The chemical problem at this site is that greasy side chains sit among charged ones and loops of polar backbone, so a binder must bury the former without stranding the rest. The target is an FeS cluster biogenesis domain-containing protein from Bacillaceae, and the binder is a nanobody. All structures and binding outcomes here come from computation, not measurement.

Target sequence: MKGVVRMKVEITDRAVEELRQKEFLPEESVLFISHETAGTGCVVNGVSDLIAMKSEDLPDAAVRLETVPHEFTAAIDKRVDWIYDEHLIVDFNDTPSMFQLKSPNQMLNPRMTYRGKESKV

Starting nanobody: QVQLVESGGGLVQAGGSLRLSCAASGFTSSINAMGWYRQAPGKEREFVAAINFRSGRLYYADSVKGRFTISRDNAKNTVYLQMNSLKPEDTAVYYCAVAGVSRDSDSGLQIYWGQGTQVTVSS

Modelled complex:
């Protein structure tokens, strides 16, 4: 049995500020850290994206992680939990203006695209 | 350039054993994790086993627990999958999967796939 994930997510002050500017509402939405694994052969599969989703819209394989600040809830795809360290950091950098996924000693995605839960386009 | 070399597949009778190997090269820093997926005809690729090099944690799909053992060679970026008590339903192409940062990329952590090695278990 793949056990309870010992992983934690820290959202930095810069990332919290940027999420608020993008009108993310932590009481209504989960931050899903996606990583696409649908590929064939020798091709390199995707990078992580940060997706705002309502709880009912999370994929079946999603698992929620202990998150700080605790008003936020982050989640990952359980099918790829084996690739990550136990401590993930969602940060934001002004130059370029992008979210980042890190662990304490490693950059995991220097340019993590953010997608809101609601887009008519 | 990232390279993954898989070996050890083949044809075996049910109840038998095989040992798969995967050697990885071309990464700019330590590889974070290595593992195995498999894909049977007409089915989606499914997770089999992995080892995270940073934590030492081992991961297994429920369908292989107790029969398969993943291990690594600490001196090389190489993992092994010891497959015992093989069943016809284990028949698939087995793909090495590597999570790491390549020398040829500035995109951070990605998953890289091998070409696959066929495992066929006859009844």
């Amino acid at each position: 049995m793949k056990g309870v994930v010992r992983m934690k997510v820290e959202i930095t002050d810069r990332a919290v500020e940027e999420l608020r500017q993008k009108e993310f509402l932590p009481e209504e939405s989960v931050l899903f850290i996606s990583h696409e694994t649908a590929g064939t052969g020798c091709v390199v599969n995707g990078v992580s994206d940060l997706i705002a989703m309502k709880s009912e819209d999370l994929p079946d394989a999603a698992v929620r992680l202990e998150t700080v600040p605790h008003e936020f809830t982050a989640a990952i795809d359980k099918r790829v939990d084996w690739i990550y360290d136990e401590h993930l950091i969602v940060d934001f950098n002004d130059t370029p203006s992008m979210f980042q996924l890190k662990s304490p000693n490693q950059m995991l995605n220097p340019r993590m695209t953010y997608r809101g839960k609601e887009s008519k386009v | 350039q990232v390279q993954l070399v898989e070996s050890g597949g083949g044809l075996v009778q049910a109840g038998g054993s095989l040992r798969l190997s995967c050697a990885a090269s071309g990464f700019t820093s330590s590889i974070n994790a290595m593992g195995w997926y498999r894909q049977a005809p007409g089915k989606e690729r499914e997770f089999v086993a992995a080892i995270n090099f940073r934590s030492g944690r081992l991961y297994y799909a429920d369908s292989v627990k107790g029969r398969f053992t993943i291990s690594r060679d600490n001196a090389k970026n190489t993992v092994y999958l010891q497959m015992n008590s093989l069943k016809p339903e284990d028949t698939a192409v087995y793909y090495c999967a590597v999570a790491g940062v390549s020398r040829d990329s500035d995109s951070g952590l990605q998953i890289y796939w091998g070409q696959g090695t066929q495992v066929t278990v006859s009844s």

Numbering is sequential along each chain. Target residues are marked as such, and all others are the binder's. Each candidate is built on the parent sequence, the best design so far.

## Candidate 1

Q: Which way, if any, does Ala33Lys+Arg54Lys move binding?

A: Downward: predicted binding deteriorates. In CDR1, Lys33 keeps alanine's contact with target Trp82, adds target Ile83 and forms a salt bridge with target Asp85. However, CDR2 position 54 loses its own bridge to that aspartate, and Asn32 and Asn52 lose hydrogen bonds, apparently a poor trade.

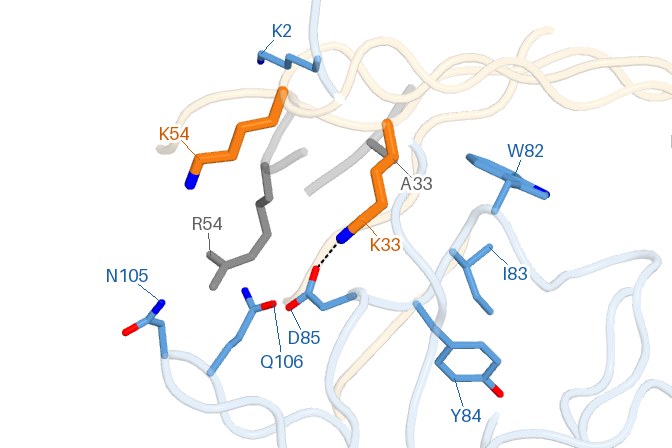
Ala33Lys+Arg54Lys near target Trp82, Ile83 and Asp85, with old side chains gray, new ones orange and target residues blue. Only one of the repeated predictions is pictured each time, with dashes for its possible hydrogen bonds; the description keeps to bonds found in a majority of the models.

## Candidate 2

Q: Could Ala33Gly+Ser107Val cost the binder some grip?

A: No, the modelled grip tightens, and both changes enter the parent sequence. Gly33 only grazes target Trp82, where alanine packed. In CDR3, Val107 settles against target Val47, which serine merely brushed. Extra room for the tryptophan or the new hydrophobic contact could be responsible.

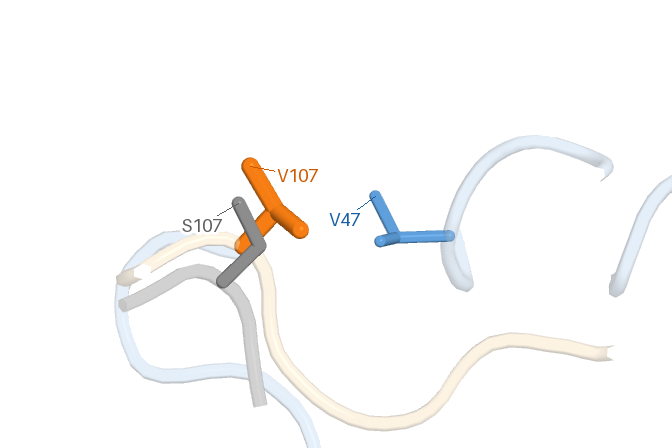
Ser107Val beside target Val47.

## Candidate 3

Q: Would Val101Leu+Ser105Pro hurt the binder's hold?

A: No, it is predicted to improve it, and both CDR3 changes are kept. Leu101 touches target Gln106 less than valine did, Pro105 newly skims target Pro110, and Asp106 now rests against target Arg111. These contacts explain little, though proline may usefully stiffen the loop.

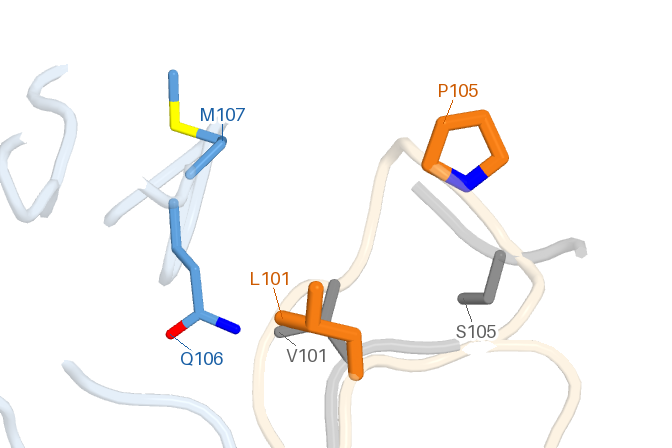
Val101Leu+Ser105Pro with target Gln106 and Met107.

## Candidate 4

Q: Is Gly33Ser+Ala99Thr a stronger binder than the parent sequence?

A: No, it is predicted to be far weaker. Ser33 presses on target Trp82, which glycine hardly met, while CDR3 Thr99 keeps alanine's contacts with target Trp82 and Ile83. Added bulk and hydroxyl groups probably suit this snug, greasy spot poorly.

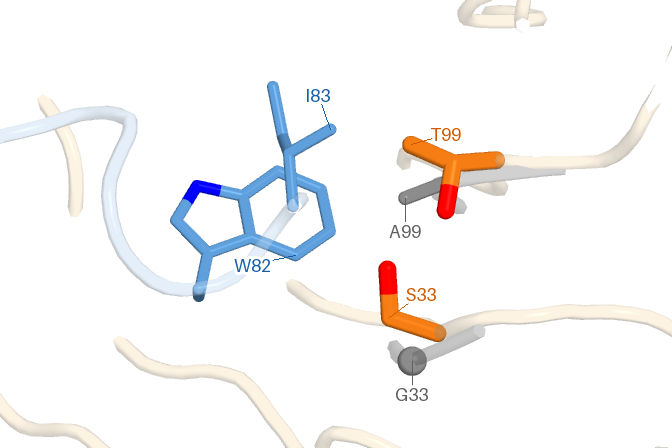
Gly33Ser+Ala99Thr beside target Trp82 and Ile83.

## Candidate 5

Q: In which direction does Arg103Glu+Leu109Gln shift binding?

A: Neither: computed binding is about the same, so the parent sequence stays. CDR3 position 103 has no lasting contact with either charge. Gln109 preserves leucine's packing and its backbone hydrogen bond with target Leu108, and adds one to the backbone of target Ile83. Meanwhile, Arg57 loses its salt bridge to target Glu86.

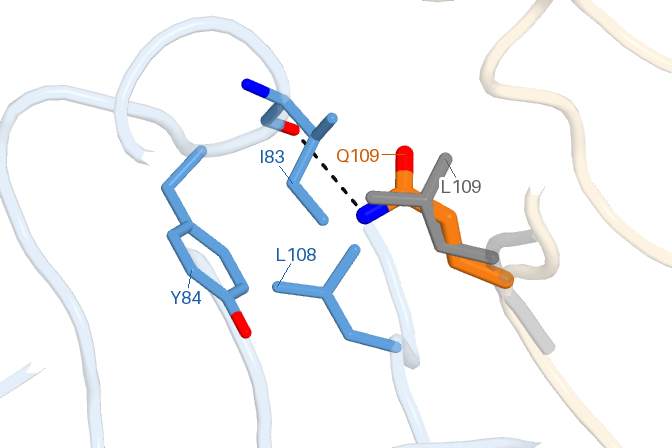
Leu109Gln among target Ile83, Tyr84 and Leu108.

## Candidate 6

Q: Could Gly100Ala+Gln110Lys loosen the grip?

A: No, the predicted grip stays much as before, and neither CDR3 change is kept. Position 100 still makes no stable contact. Lys110 trades glutamine's packing against target Val44 for a glancing touch on target Val47, suggesting that this packing is dispensable.

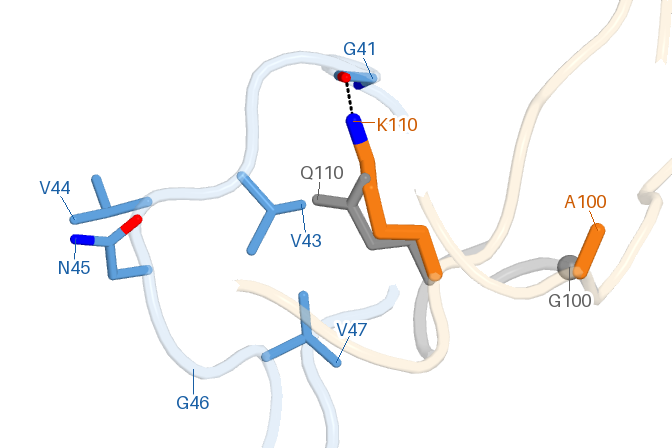
Gly100Ala+Gln110Lys near target Val44 and Val47.

## Candidate 7

Q: Would Asn32Tyr+Tyr112Phe hurt binding?

A: Yes, it is expected to weaken it. In CDR1, Tyr32 retains a hydrogen bond to target Gln106 and adds packing there and on target Leu108. CDR3 position 112 stays in faint contact with target Val43. The contacts do not explain the decline.

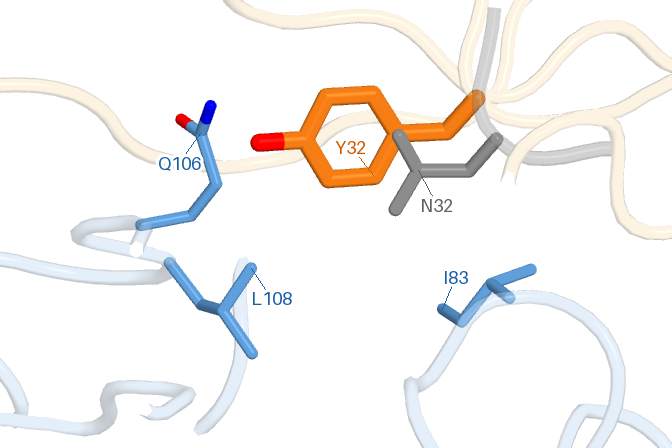
Asn32Tyr with target Ile83, Gln106 and Leu108.

## Candidate 8

Q: Does Leu58Phe+Gly108Asp bind more strongly than the parent sequence?

A: No, modelled binding is weaker. CDR2 position 58 remains off the interface. In CDR3, Asp108 skims target Met107 through Pro110 as glycine did, but Asp106 loses its packing against target Arg111. The loop may need glycine's flexibility or dislike another negative charge.

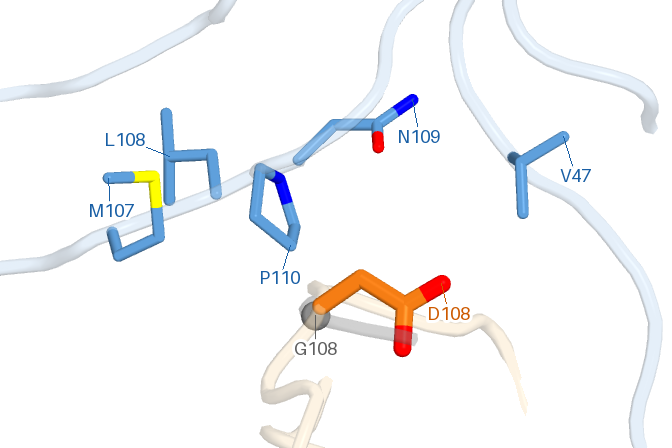
Gly108Asp near target Val47 and Met107 through Pro110.

## Candidate 9

Q: Which way does binding go with Asp104Gly+Val107Pro?

A: There is no clear predicted shift, so the parent sequence stands. CDR3 position 104 has no steady partner before or after. Pro107 lies against target Pro110, which valine only brushed, perhaps offsetting the lost contact between Asp106 and target Arg111.

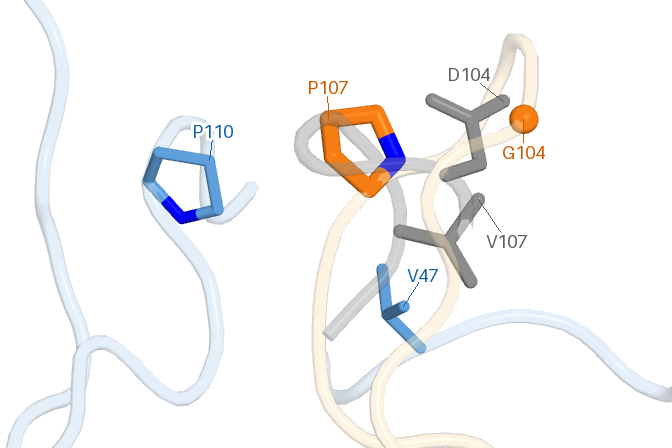
Asp104Gly+Val107Pro with target Val47 and Pro110.

## Candidate 10

Q: Could Ala50Leu+Tyr59Arg cost the binder some of its hold?

A: Yes, the computed grip loosens greatly. In CDR2, Arg59 gains a salt bridge to target Asp81, but gives up tyrosine's packing on target Trp82 and approaches the like charge of target Lys78. Leu50 meets the tryptophan as alanine did, while framework Phe47 loses it, possibly through crowding.

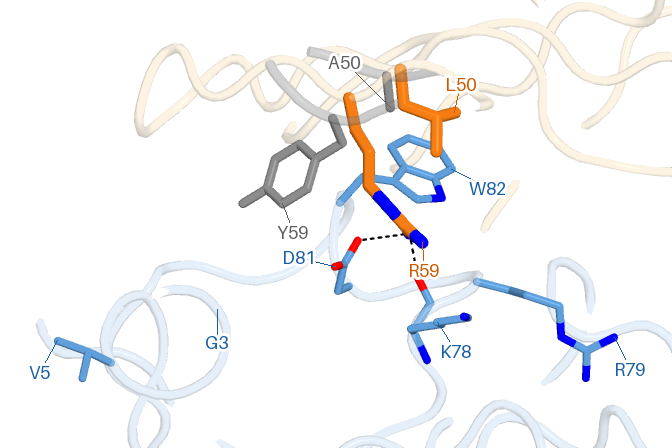
Ala50Leu+Tyr59Arg near target Lys78, Asp81 and Trp82.

## Candidate 11

Q: Would Ile51Val+Leu109Ile harm the grip?

A: Yes, predicted binding weakens. CDR2 position 51 only grazes target Trp82 in either form. Ile109 keeps the backbone hydrogen bond with target Leu108 but no longer packs against it, so branching nearer the backbone may fit less well.

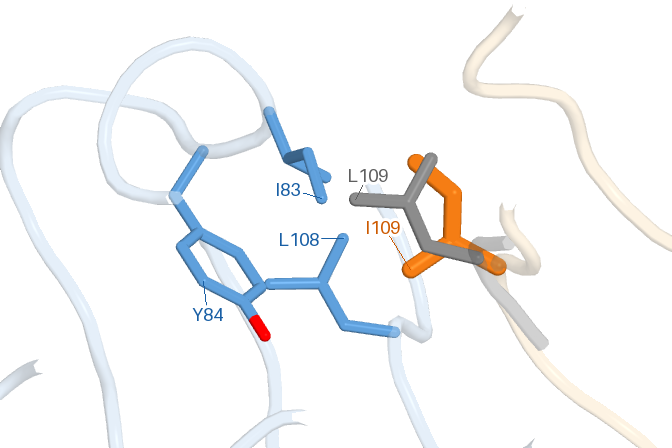
Leu109Ile among target Ile83, Tyr84 and Leu108.

## Candidate 12

Q: Is Met34Phe+Asn52Tyr a stronger binder than the parent sequence?

A: No, it is computed to be much weaker. CDR1 position 34 hardly reaches the target either way. In CDR2, Tyr52 leans on target Asp85 but forfeits asparagine's hydrogen bonds to the backbone of target Trp82 and Tyr84, the likelier cause.

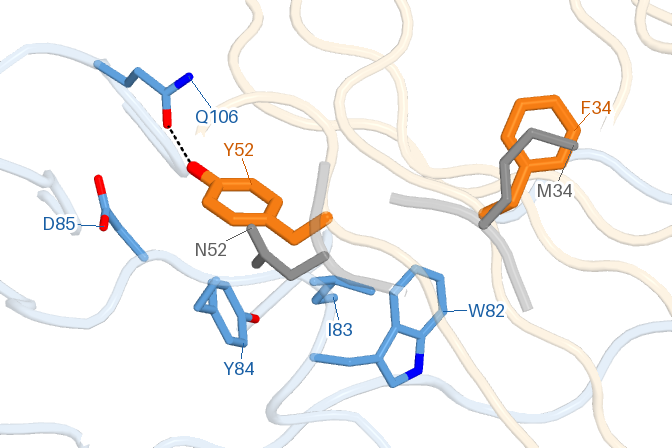
Met34Phe+Asn52Tyr near target Trp82, Tyr84 and Asp85.

## Candidate 13

Q: In which direction does Asn32Pro+Tyr59Thr take binding?

A: Downward: predicted binding deteriorates sharply. Pro32 meets target Ile83 but lacks asparagine's hydrogen bond to target Gln106, and Thr59 loses tyrosine's packing on target Asp81 and Trp82. The binder shifts, and the tryptophan also loses its hydrogen bond with Tyr37 and its packing with Phe47.

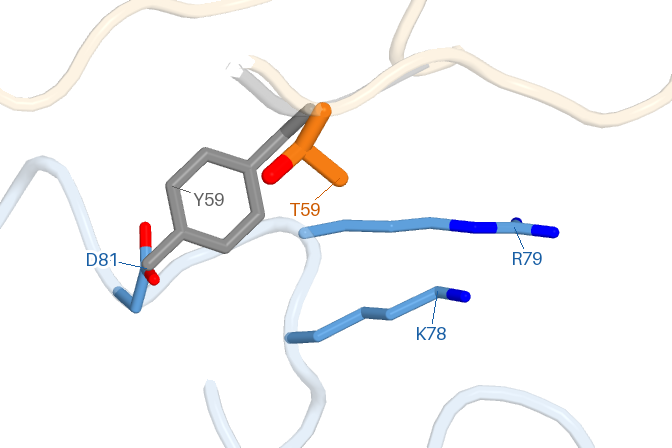
Tyr59Thr near target Lys78, Arg79 and Asp81, with the old binder laid onto the new pose.

## Candidate 14

Q: Could Gly33Pro+Tyr59Ser cost some grip?

A: Yes, the modelled grip loosens. Pro33 adds packing against target Trp82 and Ile83, but Ser59 scarcely reaches target Asp81 and misses the tryptophan, while Asn32 loses its hydrogen bond. The new packing seemingly cannot make up for these losses.

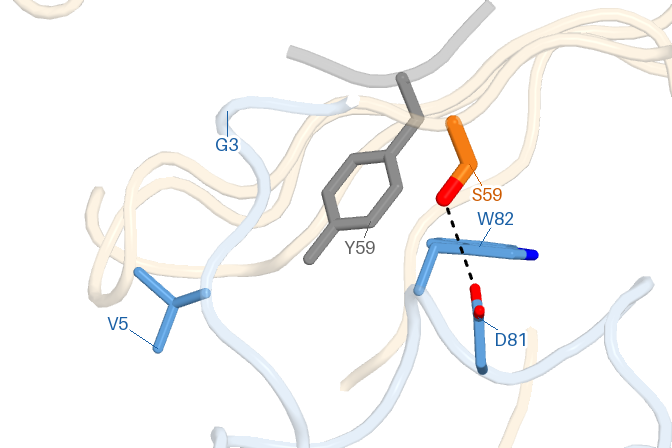
Tyr59Ser near target Asp81 and Trp82.

## Candidate 15

Q: Would Tyr59Asn+Ile111Pro hurt binding?

A: Yes, it is predicted to weaken it severely. No reliable bound arrangement emerges, so the new contacts are unknown. The changes remove Tyr59 from target Asp81 and Trp82, and CDR3 Ile111 from target His35 and Ile83, plausibly taking away two supports at once.

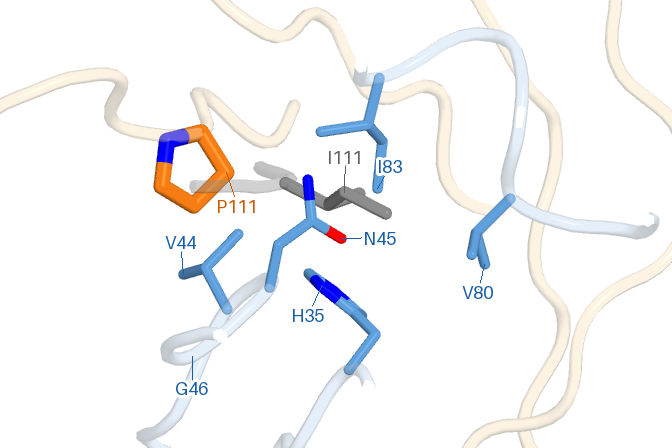
Ile111Pro with target His35 and Ile83.

## Candidate 16

Q: Does Leu58Ile+Ile111Val bind more tightly than the parent sequence?

A: No, predicted binding is weaker. Position 58 again has no steady contact. Val111, one carbon smaller, only brushes target His35 and Ile83, where isoleucine packed, suggesting that reach matters here.

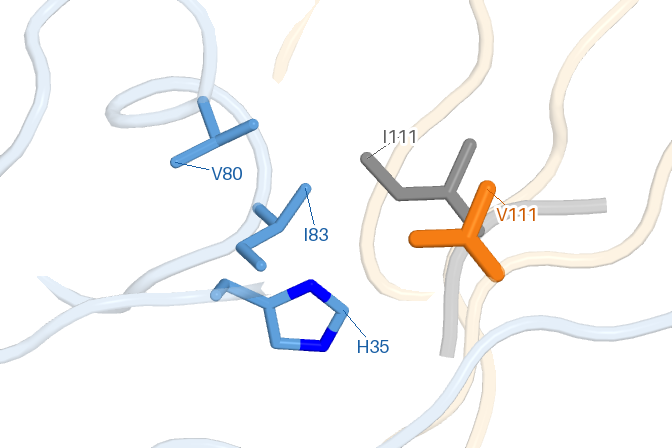
Ile111Val near target His35, Val80 and Ile83.

## Candidate 17

Q: Which way does Gly33Ala+Val107Gly move binding?

A: Downward: computed binding deteriorates. Ala33 puts a methyl group back against target Trp82, and Gly107 gives up valine's light touches on target Leu108 through Pro110. This echoes candidate 2, again without separating the two positions.

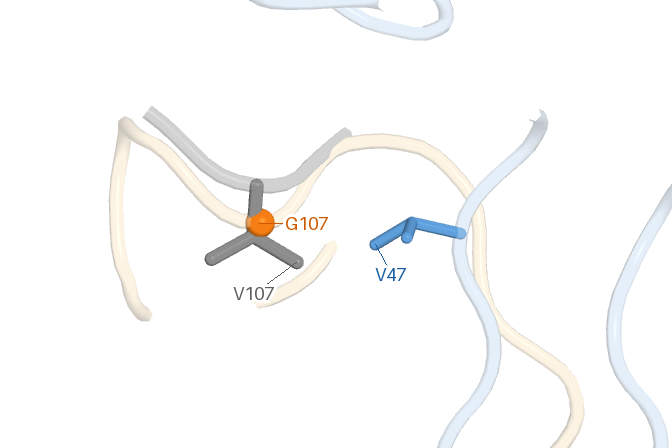
Val107Gly beside target Val47.

## Candidate 18

Q: Could Asn32Arg+Pro105Val weaken the hold on the target?

A: Yes, the predicted grip loosens. Arg32 still hydrogen-bonds to target Gln106 and adds a salt bridge to target Asp85, but Arg54 loses its packing on that glutamine and Arg57 its bridge to target Glu86. Val105 grazes target Pro110 as proline did, though it may leave the loop less rigid.

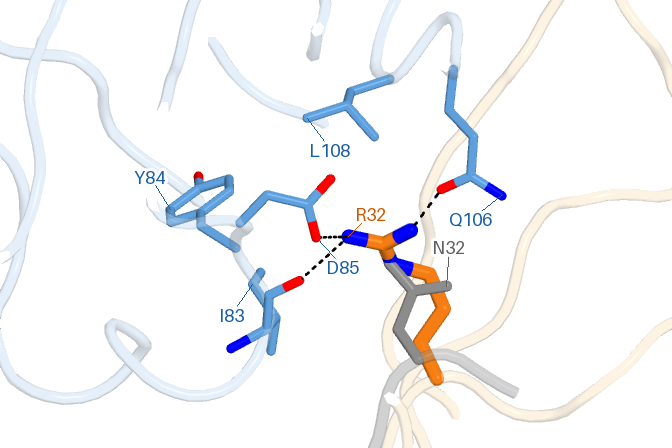
Asn32Arg near target Ile83, Asp85 and Gln106.

## What this target wants

The best design is candidate 3, carrying Ala33Gly+Val101Leu+Ser105Pro+Ser107Val. It is predicted to bind better than the starting nanobody, with moderate confidence in the modelled interface.

Final sequence: QVQLVESGGGLVQAGGSLRLSCAASGFTSSINGMGWYRQAPGKEREFVAAINFRSGRLYYADSVKGRFTISRDNAKNTVYLQMNSLKPEDTAVYYCAVAGLSRDPDVGLQIYWGQGTQVTVSS

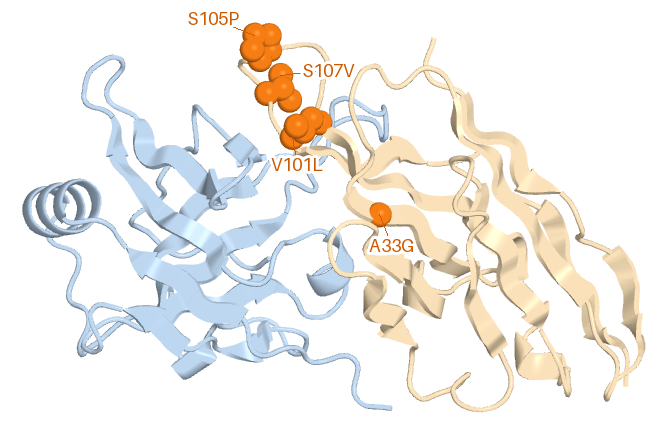
The final complex, with the target pale blue, the binder pale orange and side chains that differ from the start as orange spheres.

The predictions favor a pocket around target Trp82, with aromatic walls at Tyr37, Phe47 and Tyr59 and small residues at Gly33, Ala50, Ala97 and Ala99. Beside it, they favor Ile111 against target His35 and Ile83, and a side chain at 109 that spans target Ile83 and Leu108, as leucine or glutamine does.

Among polar contacts, they favor Asn52 bonding to target backbone, Asn32 to target Gln106, and Arg54 and Arg57 pairing with target Asp85 and Glu86. In CDR3, Leu101, Pro105 and Val107 are favored despite only light contact.

Because changes come in pairs, each single-position preference is an inference. Still, the predictions argue against crowding the tryptophan, removing the ring at 59, shortening Ile111, or trading established contacts for a new salt bridge.